# Antibody mutations at the surface of an iron-sulfur cluster assembly accessory protein

The target is an iron-sulfur cluster assembly accessory protein from a Chloroflexota bacterium, possibly a single domain of it. The site spans several strands, their adjoining loops and neighboring helices.

Target sequence: MPLIFTERARAALKRLLDETEHEPGQVIRMRSDVHGHYHLVLGARQEDDQAVEHEGEVVLVIKASVGAHLAEHLRGAELDILETAEGPVLDVPKVQEGR

Starting antibody Fv: VH: QVQLVQSGAEVKKPGSSVKVSCKASGGNFSRSSIGWVRQAPGQGLEWVGSVLPIYGTTNYARKFQGRVTITADKSSNIAYMELTSLRFEDTAVYYCAREESPSPYLSGIGDDDDMEVWGQGTTVTVSS VL: QSALTQPPSASGSPGQSVTISCTGTYNDVIKYGDVSWYQQHAGKVPKLMIFEDSRRPSGVPDRFSGSKSGNTASLTVSGLQAEDEADYYCSSYAYSLGSLVFGGGTKLTVL

The predicted pose of the binder on its target:
Amino acid sequence: MPLIFTERARAALKRLLDETEHEPGQVIRMRSDVHGHYHLVLGARQEDDQAVEHEGEVVLVIKASVGAHLAEHLRGAELDILETAEGPVLDVPKVQEGR
Amino acid sequence: QVQLVQSGAEVKKPGSSVKVSCKASGGNFSRSSIGWVRQAPGQGLEWVGSVLPIYGTTNYARKFQGRVTITADKSSNIAYMELTSLRFEDTAVYYCAREESPSPYLSGIGDDDDMEVWGQGTTVTVSS
Amino acid sequence: QSALTQPPSASGSPGQSVTISCTGTYNDVIKYGDVSWYQQHAGKVPKLMIFEDSRRPSGVPDRFSGSKSGNTASLTVSGLQAEDEADYYCSSYAYSLGSLVFGGGTKLTVL
């Protein structure tokens, strides 16, 4: 099941990339940390990364294992980006753990 | 420089609760996840759970589900782990650990300079 | 009880290489997970040595390397030094379980 971003999220990622000073070949990369939480960082696309596009431009790349997990977790639900005072952040639905 | 300072040792009775604090200084508290790992005497490492403060999202080990609550207070830069219905087997050193990145959010090259900083540990002893 | 199996001990002489294995009970724990390795000296807090299978945090020497093949991850310590004597733990975030898992640990002895 593919990982799907809202149009709003893709547009927000495009704005973030355009507003961030970066070298040619750098894109926004979605990674997970050692505790399994997700982050947006500036980085180079890796060979296995999934690409997310906005109007024909790659605006986000995702480590394949992270993308597959999120797609399975979301089951077709769209992933959004929240604008905050600290910048755009992923709006990942809570994992249900009996709480 | 990121530093994690944990609350002091606790002696608890079975069936009671403990709440361990982990105060972070330095770095970006909101965007740095904080994990909790315990180590019983003479044993290996065991993951308890984690929180990412900016989203308030948590991950809990199945073993602790229903007994653990992990929270973060962004205004004070303190994370908490509360474990309820304590058992003798919960006797351990409880560590908090935080991912430290020398790069600010979306600045510079996406370098993997991430470092994980550990608190000094909090000994929780469950005895009657 | 761990979904990750490590040998309980490993040893080598100074200057040699030692490889510590970490094998998943389930395919998705290692094969599709992000593997980390931790070093813990006696009486000290653990230290992250490898994350995302093979990446080193800043300040970790390049003689520590991680790799993954199928359902087995490996930590290789080359140019073995006396200070490398410690316990080593693998961990993996099992996305299908939403859980981080640690191996049982390997005591590395420098002869």

Numbering is sequential along each chain. All structures and binding effects described here, however plausible, are predictions and not measurements.

At the start, heavy S33, S50, N59 and E116 hydrogen-bond to target H35, and heavy G110 pairs with the backbone of target L42. Salt bridges join heavy D114 to target R31 and light D34 to target K63. Each trial modifies the current lead, initially this design, and is compared with it.

## Aromatic contacts and the H35 loop

Trial 1 combines heavy I34G in CDR-H1 with heavy Y105W in CDR-H3 and is predicted to be neutral, so neither is kept. Heavy position 34 only grazes target H35 either way. The tryptophan rests against target L16, T20 and L42, where the tyrosine had no steady contact, yet this added nonpolar contact brings the pair no clear gain.

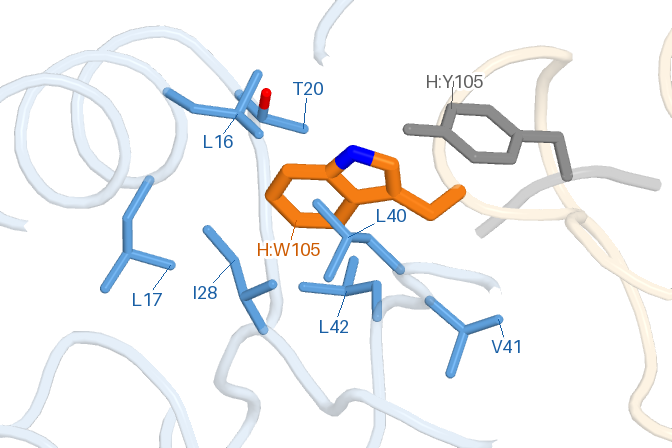
Heavy Y105W near target L16, T20 and L42, with the old side chain gray, the new one orange and target residues blue. Here and below, any dashes link polar atoms that lie close in one sampled model; the text goes by what most predictions agree on, which may be fewer bonds.

In trial 2, light Y93F and Y95F in CDR-L3 are predicted to be harmless but no better, leaving the lead unchanged. Light F93 keeps target G36 and adds H35, while light F95 keeps target H69 and adds Y38. The rings still pack, suggesting that their hydroxyls are dispensable.

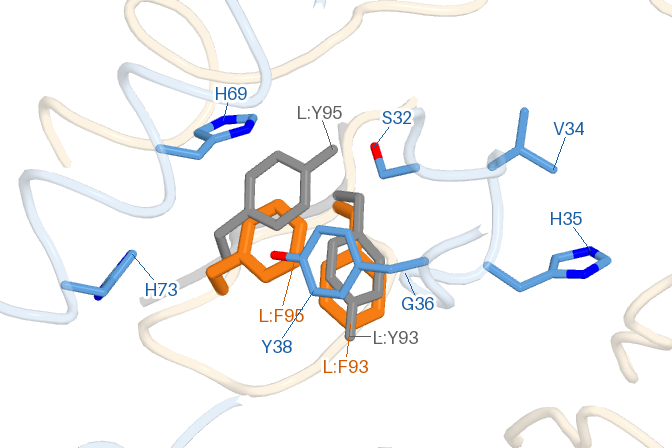
Light Y93F and Y95F beside target H35, G36, Y38 and H69.

Trial 3 introduces heavy S33N (CDR-H1), light D53T (CDR-L2) and light Y95P, and predicted affinity decreases. The asparagine still hydrogen-bonds to target D33 but loses serine's bond to H35 and its packing on H37. Light T53 loses a marginal contact with target K63, and the proline leaves target H69. The pose shifts, and no single mutation can be blamed.

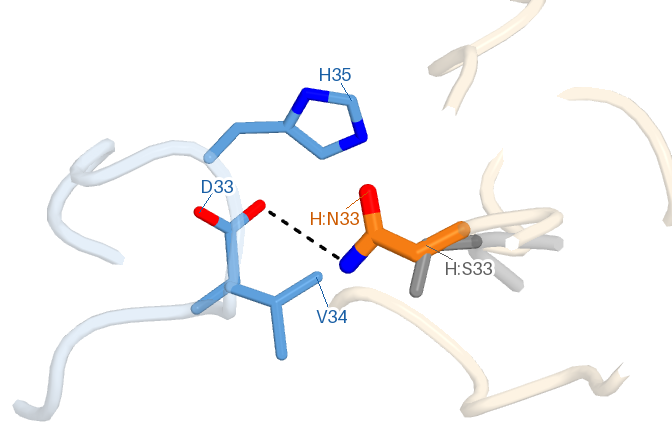
Heavy S33N next to target D33, V34 and H35.

## CDR-H3 and the target strands

Heavy G110P and the framework mutation light F51M, in trial 4, are predicted to destabilize the complex severely. No reliable pose emerges. Light F51 only brushed target R31 and V34, whereas heavy G110 bonded to the L42 backbone. Proline lacks an amide hydrogen and restricts backbone shape, making it the likelier cause.

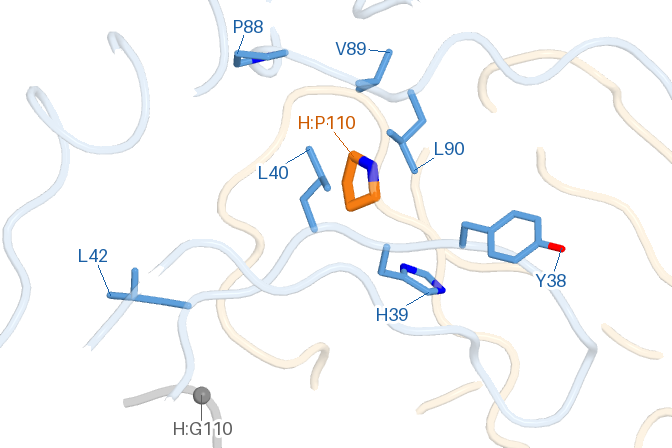
Heavy G110P, laid onto the earlier pose, near target H39, L40 and L42.

Trial 5 places heavy R98V, Y105M and D114Y in CDR-H3 and is predicted to be strongly deleterious. Again the binding pose is uncertain. Heavy R98 and Y105 had little target contact, but tyrosine cannot reproduce the salt bridge from heavy D114 to target R31. That loss may matter, as may a change in loop shape.

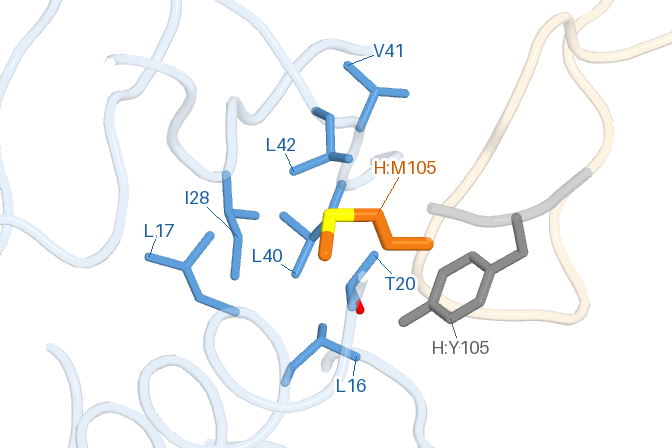
Heavy Y105M with target L16, T20, I28 and L42.

Trial 6, heavy S107D with I109L in CDR-H3, is predicted to improve binding, and both mutations enter the current lead. The aspartate lies against target L16, where serine had no steady contact. The isoleucine only skimmed target L42, but leucine settles among L16, T20, I28, L40, V41 and L42. Branching farther from the backbone probably suits this largely hydrophobic patch, although the two mutations are not tested separately.

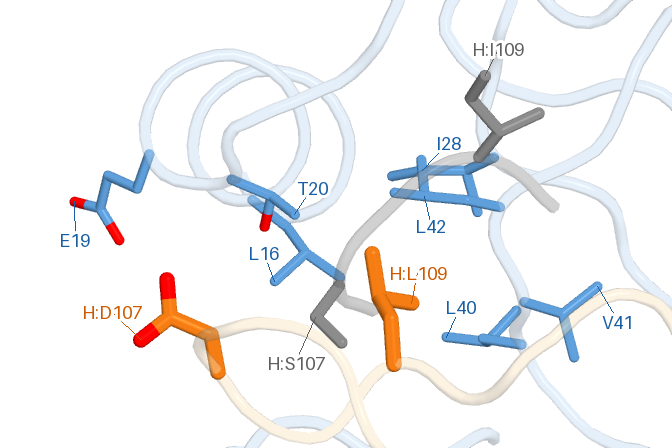
Heavy I109L and S107D against target L16, T20, I28, L40 and L42.

## CDR-H1, CDR-H2 and the base of CDR-H3

For trial 7, heavy V51T and T57Y in CDR-H2 accompany heavy A97L at the base of CDR-H3; together they are predicted to be harmful and are dropped. Both CDR-H2 positions remain at the fringe of target H37. The leucine packs on target H35, but heavy S33 loses its hold on that histidine and heavy D114 loses a bond to the target V34 backbone. Added bulk may disturb this polar network.

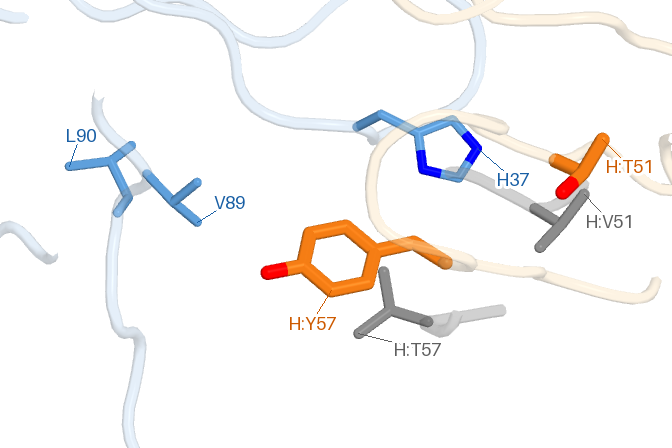
Heavy T57Y and V51T near target H37, V89 and L90.

With heavy L52G (CDR-H2), R98P and Y105F in trial 8, predicted affinity decreases sharply. Glycine gives up the leucine's packing on target H37 and H39, and proline loses a faint contact with H35. Heavy position 105 moves from target L42 to E86 and V89 as the pose shifts. Heavy S33 also loses its bond to target D33, so the disruption extends beyond the mutated residues.

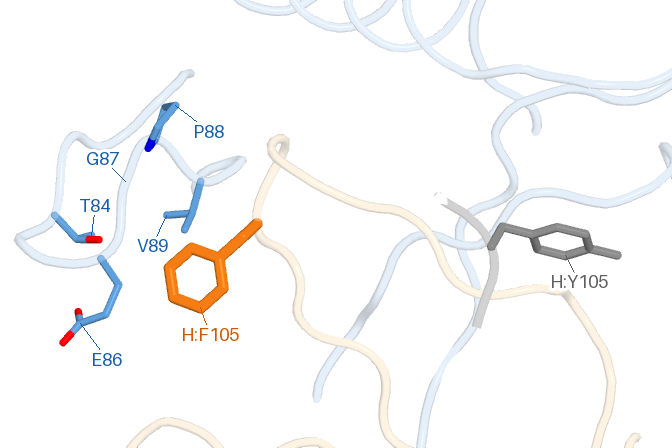
Heavy Y105F near target E86, P88 and V89.

Trial 9 pairs heavy S30T and G35S in CDR-H1 with light F51R and is predicted to impair binding greatly. The threonine loses serine's hydrogen bond to target E86. Heavy S35 packs on target H35 without the glycine's backbone bond. Light R51 packs on target V34 but brings positive charge close to target R31. Any of these could contribute, and the pose moves.

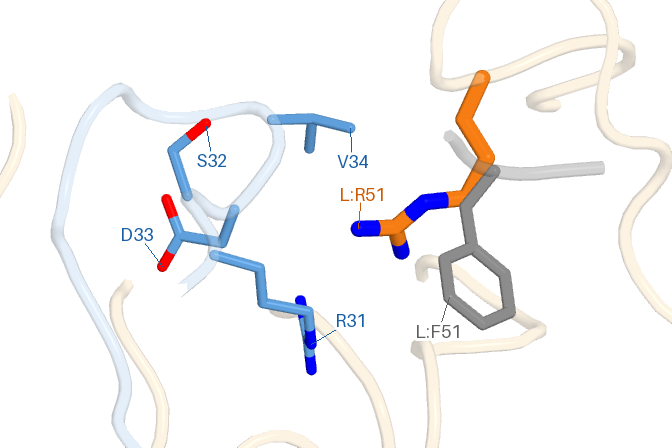
Light F51R beside target R31 and V34.

Heavy Y55F (CDR-H2) and E99P (CDR-H3), tested in trial 10, are predicted to be very harmful. Phenylalanine keeps the packing on target V89 but loses the bond to the L90 backbone. Proline removes the glutamate's salt bridge to target R31, along with its like-charge approach to D33, and may distort CDR-H3. In the shifted pose, heavy L109 leaves target L16.

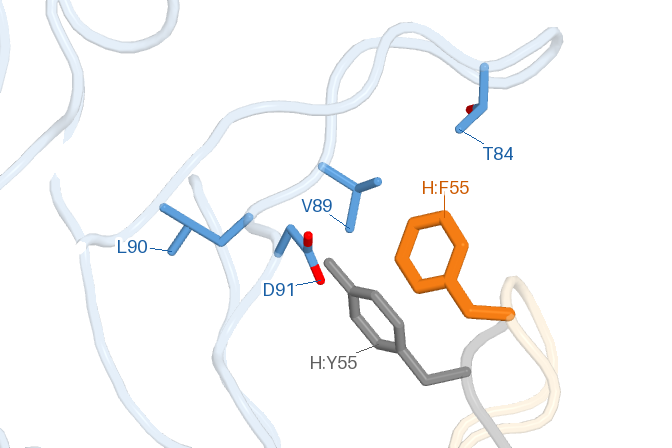
Heavy Y55F near target V89 and L90.

## The hydrophobic patch and its charged flanks

Trial 11, heavy I34H with heavy L106I in CDR-H3, is predicted to destabilize the complex. The histidine, like isoleucine before it, hardly reaches target H35. Heavy I106 grazes target T20 and L42, where the leucine had no steady contact in this lead. The pose shifts and heavy L109 loses target L16, I28 and L40, suggesting an indirect cost through loop placement.

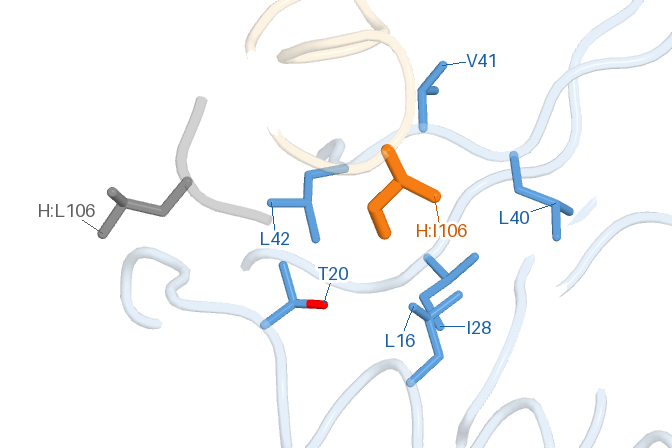
Heavy L106I near target T20, L40 and L42.

In trial 12, heavy L109I and G110P are predicted to be highly deleterious. No dependable pose remains to show the leucine's packing or the glycine's backbone bonds to target L40 and L42. The starting design docks with isoleucine, while both variants carrying this proline lack a reliable pose, which again implicates the proline.

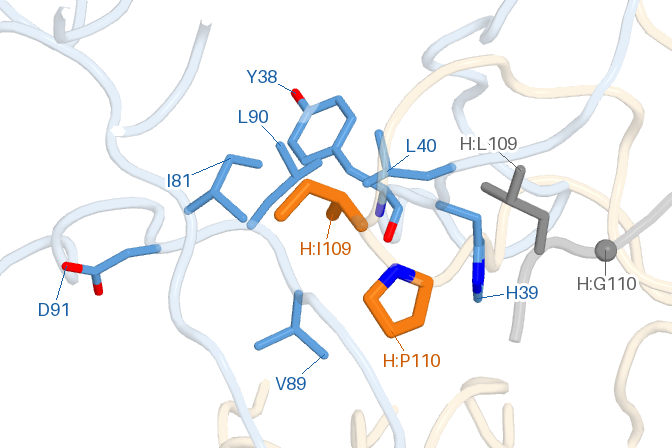
Heavy L109I and G110P, laid onto the earlier pose, near target H39, L40 and V89.

Trial 13 combines heavy Y55W with heavy D112W and E116Q in CDR-H3, and a large decrease in affinity is predicted. Heavy W55 loses target V89 and L90. Heavy W112 trades a salt bridge to target R29 for packing on R31 and H39 and a backbone bond to R31. The glutamine loses target V34 and H35. The pose changes and heavy L109 partly leaves its patch, so the new contacts apparently do not compensate.

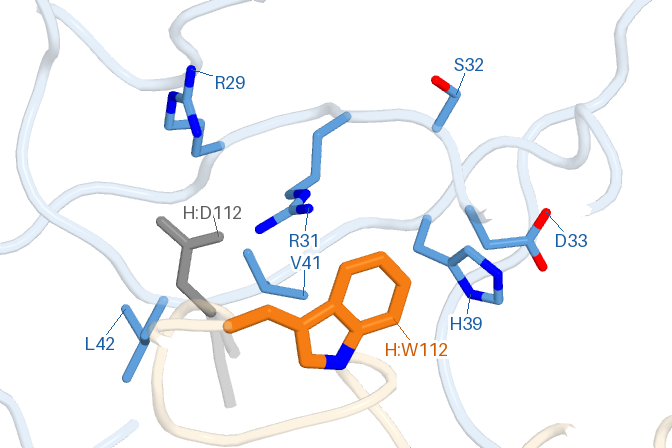
Heavy D112W among target R29, R31 and H39.

Heavy Y55S, with heavy S101A and D107R in CDR-H3, makes up trial 14 and is predicted to be beneficial; all three pass into the current lead. The arginine exchanges the aspartate's contact with target L16 for packing and a salt bridge at E19. This charge match plausibly helps, though it is not isolated. Heavy position 101 has no steady contact before or after. Heavy S55 just brushes target V89 and lacks the L90 bond, suggesting that losing this bond does not alone explain trial 10.

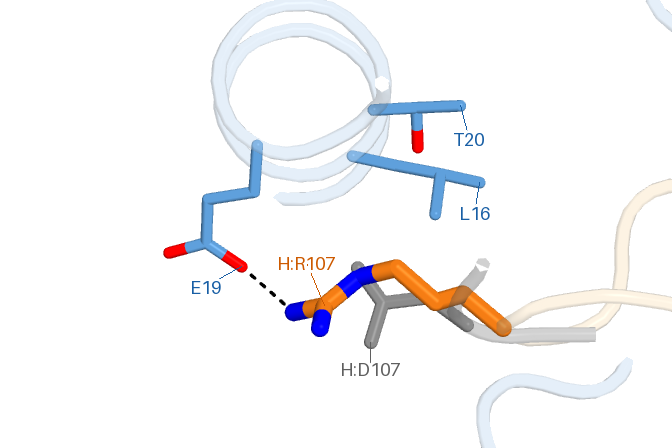
Heavy D107R beside target L16, E19 and T20.

Trial 15 introduces heavy G35N and light D34R (CDR-L1), which are predicted to impair binding severely and are not kept. Like serine earlier, the asparagine packs on target H35 but loses the glycine's backbone bond. The charge reversal removes the salt bridge to target K63, and the arginine bonds instead to target S32 and the D33 backbone. The pose shifts, and heavy S33, W47 and S50 lose contacts with target H35.

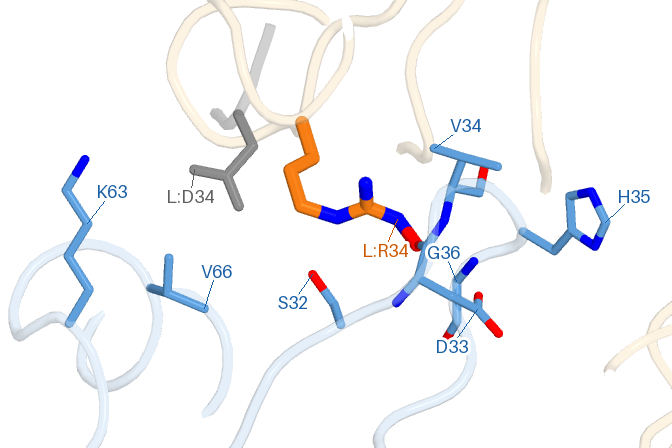
Light D34R near target S32, D33 and K63.

## The final design

The best design is that of trial 14, carrying heavy Y55S, S101A, S107R and I109L relative to the start. Its modelled interface is confident, and it is predicted to bind far better than the starting antibody.

Final sequence: VH: QVQLVQSGAEVKKPGSSVKVSCKASGGNFSRSSIGWVRQAPGQGLEWVGSVLPISGTTNYARKFQGRVTITADKSSNIAYMELTSLRFEDTAVYYCAREEAPSPYLRGLGDDDDMEVWGQGTTVTVSS VL: QSALTQPPSASGSPGQSVTISCTGTYNDVIKYGDVSWYQQHAGKVPKLMIFEDSRRPSGVPDRFSGSKSGNTASLTVSGLQAEDEADYYCSSYAYSLGSLVFGGGTKLTVL

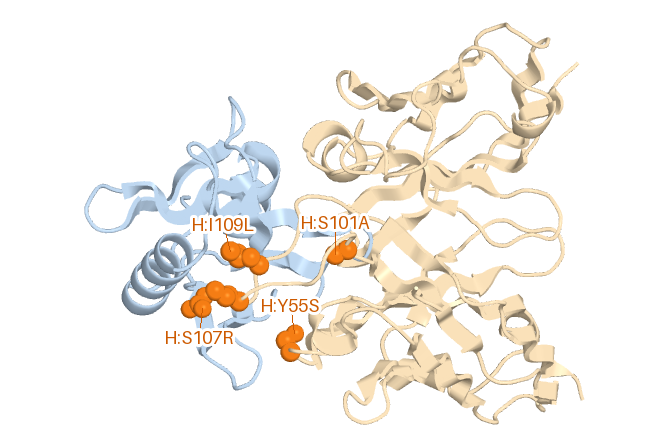
The final complex, with the target pale blue, the binder pale orange and side chains that differ from the start as orange spheres.

## What the target wants

The predictions favor leucine at heavy 109, filling the patch around target L16, I28, L40 and L42, followed by glycine at heavy 110 for backbone pairing. Arginine at heavy 107 suits target E19. Around target H35 and H37, they favor small residues at heavy S33, G35 and S50, hydrogen bonding from heavy N59 and E116, and nonpolar packing from heavy L52. Acidic heavy E99 and D114 complement target R31, as light D34 does target K63. Light 93 and 95 accept either tyrosine or phenylalanine.

Because mutations are tested in groups, the warnings are inferences. The predictions disfavor proline in CDR-H3, larger residues at heavy 35, positive charge facing target R31 or K63, and new contacts gained at the expense of heavy L109 or the network around target H35.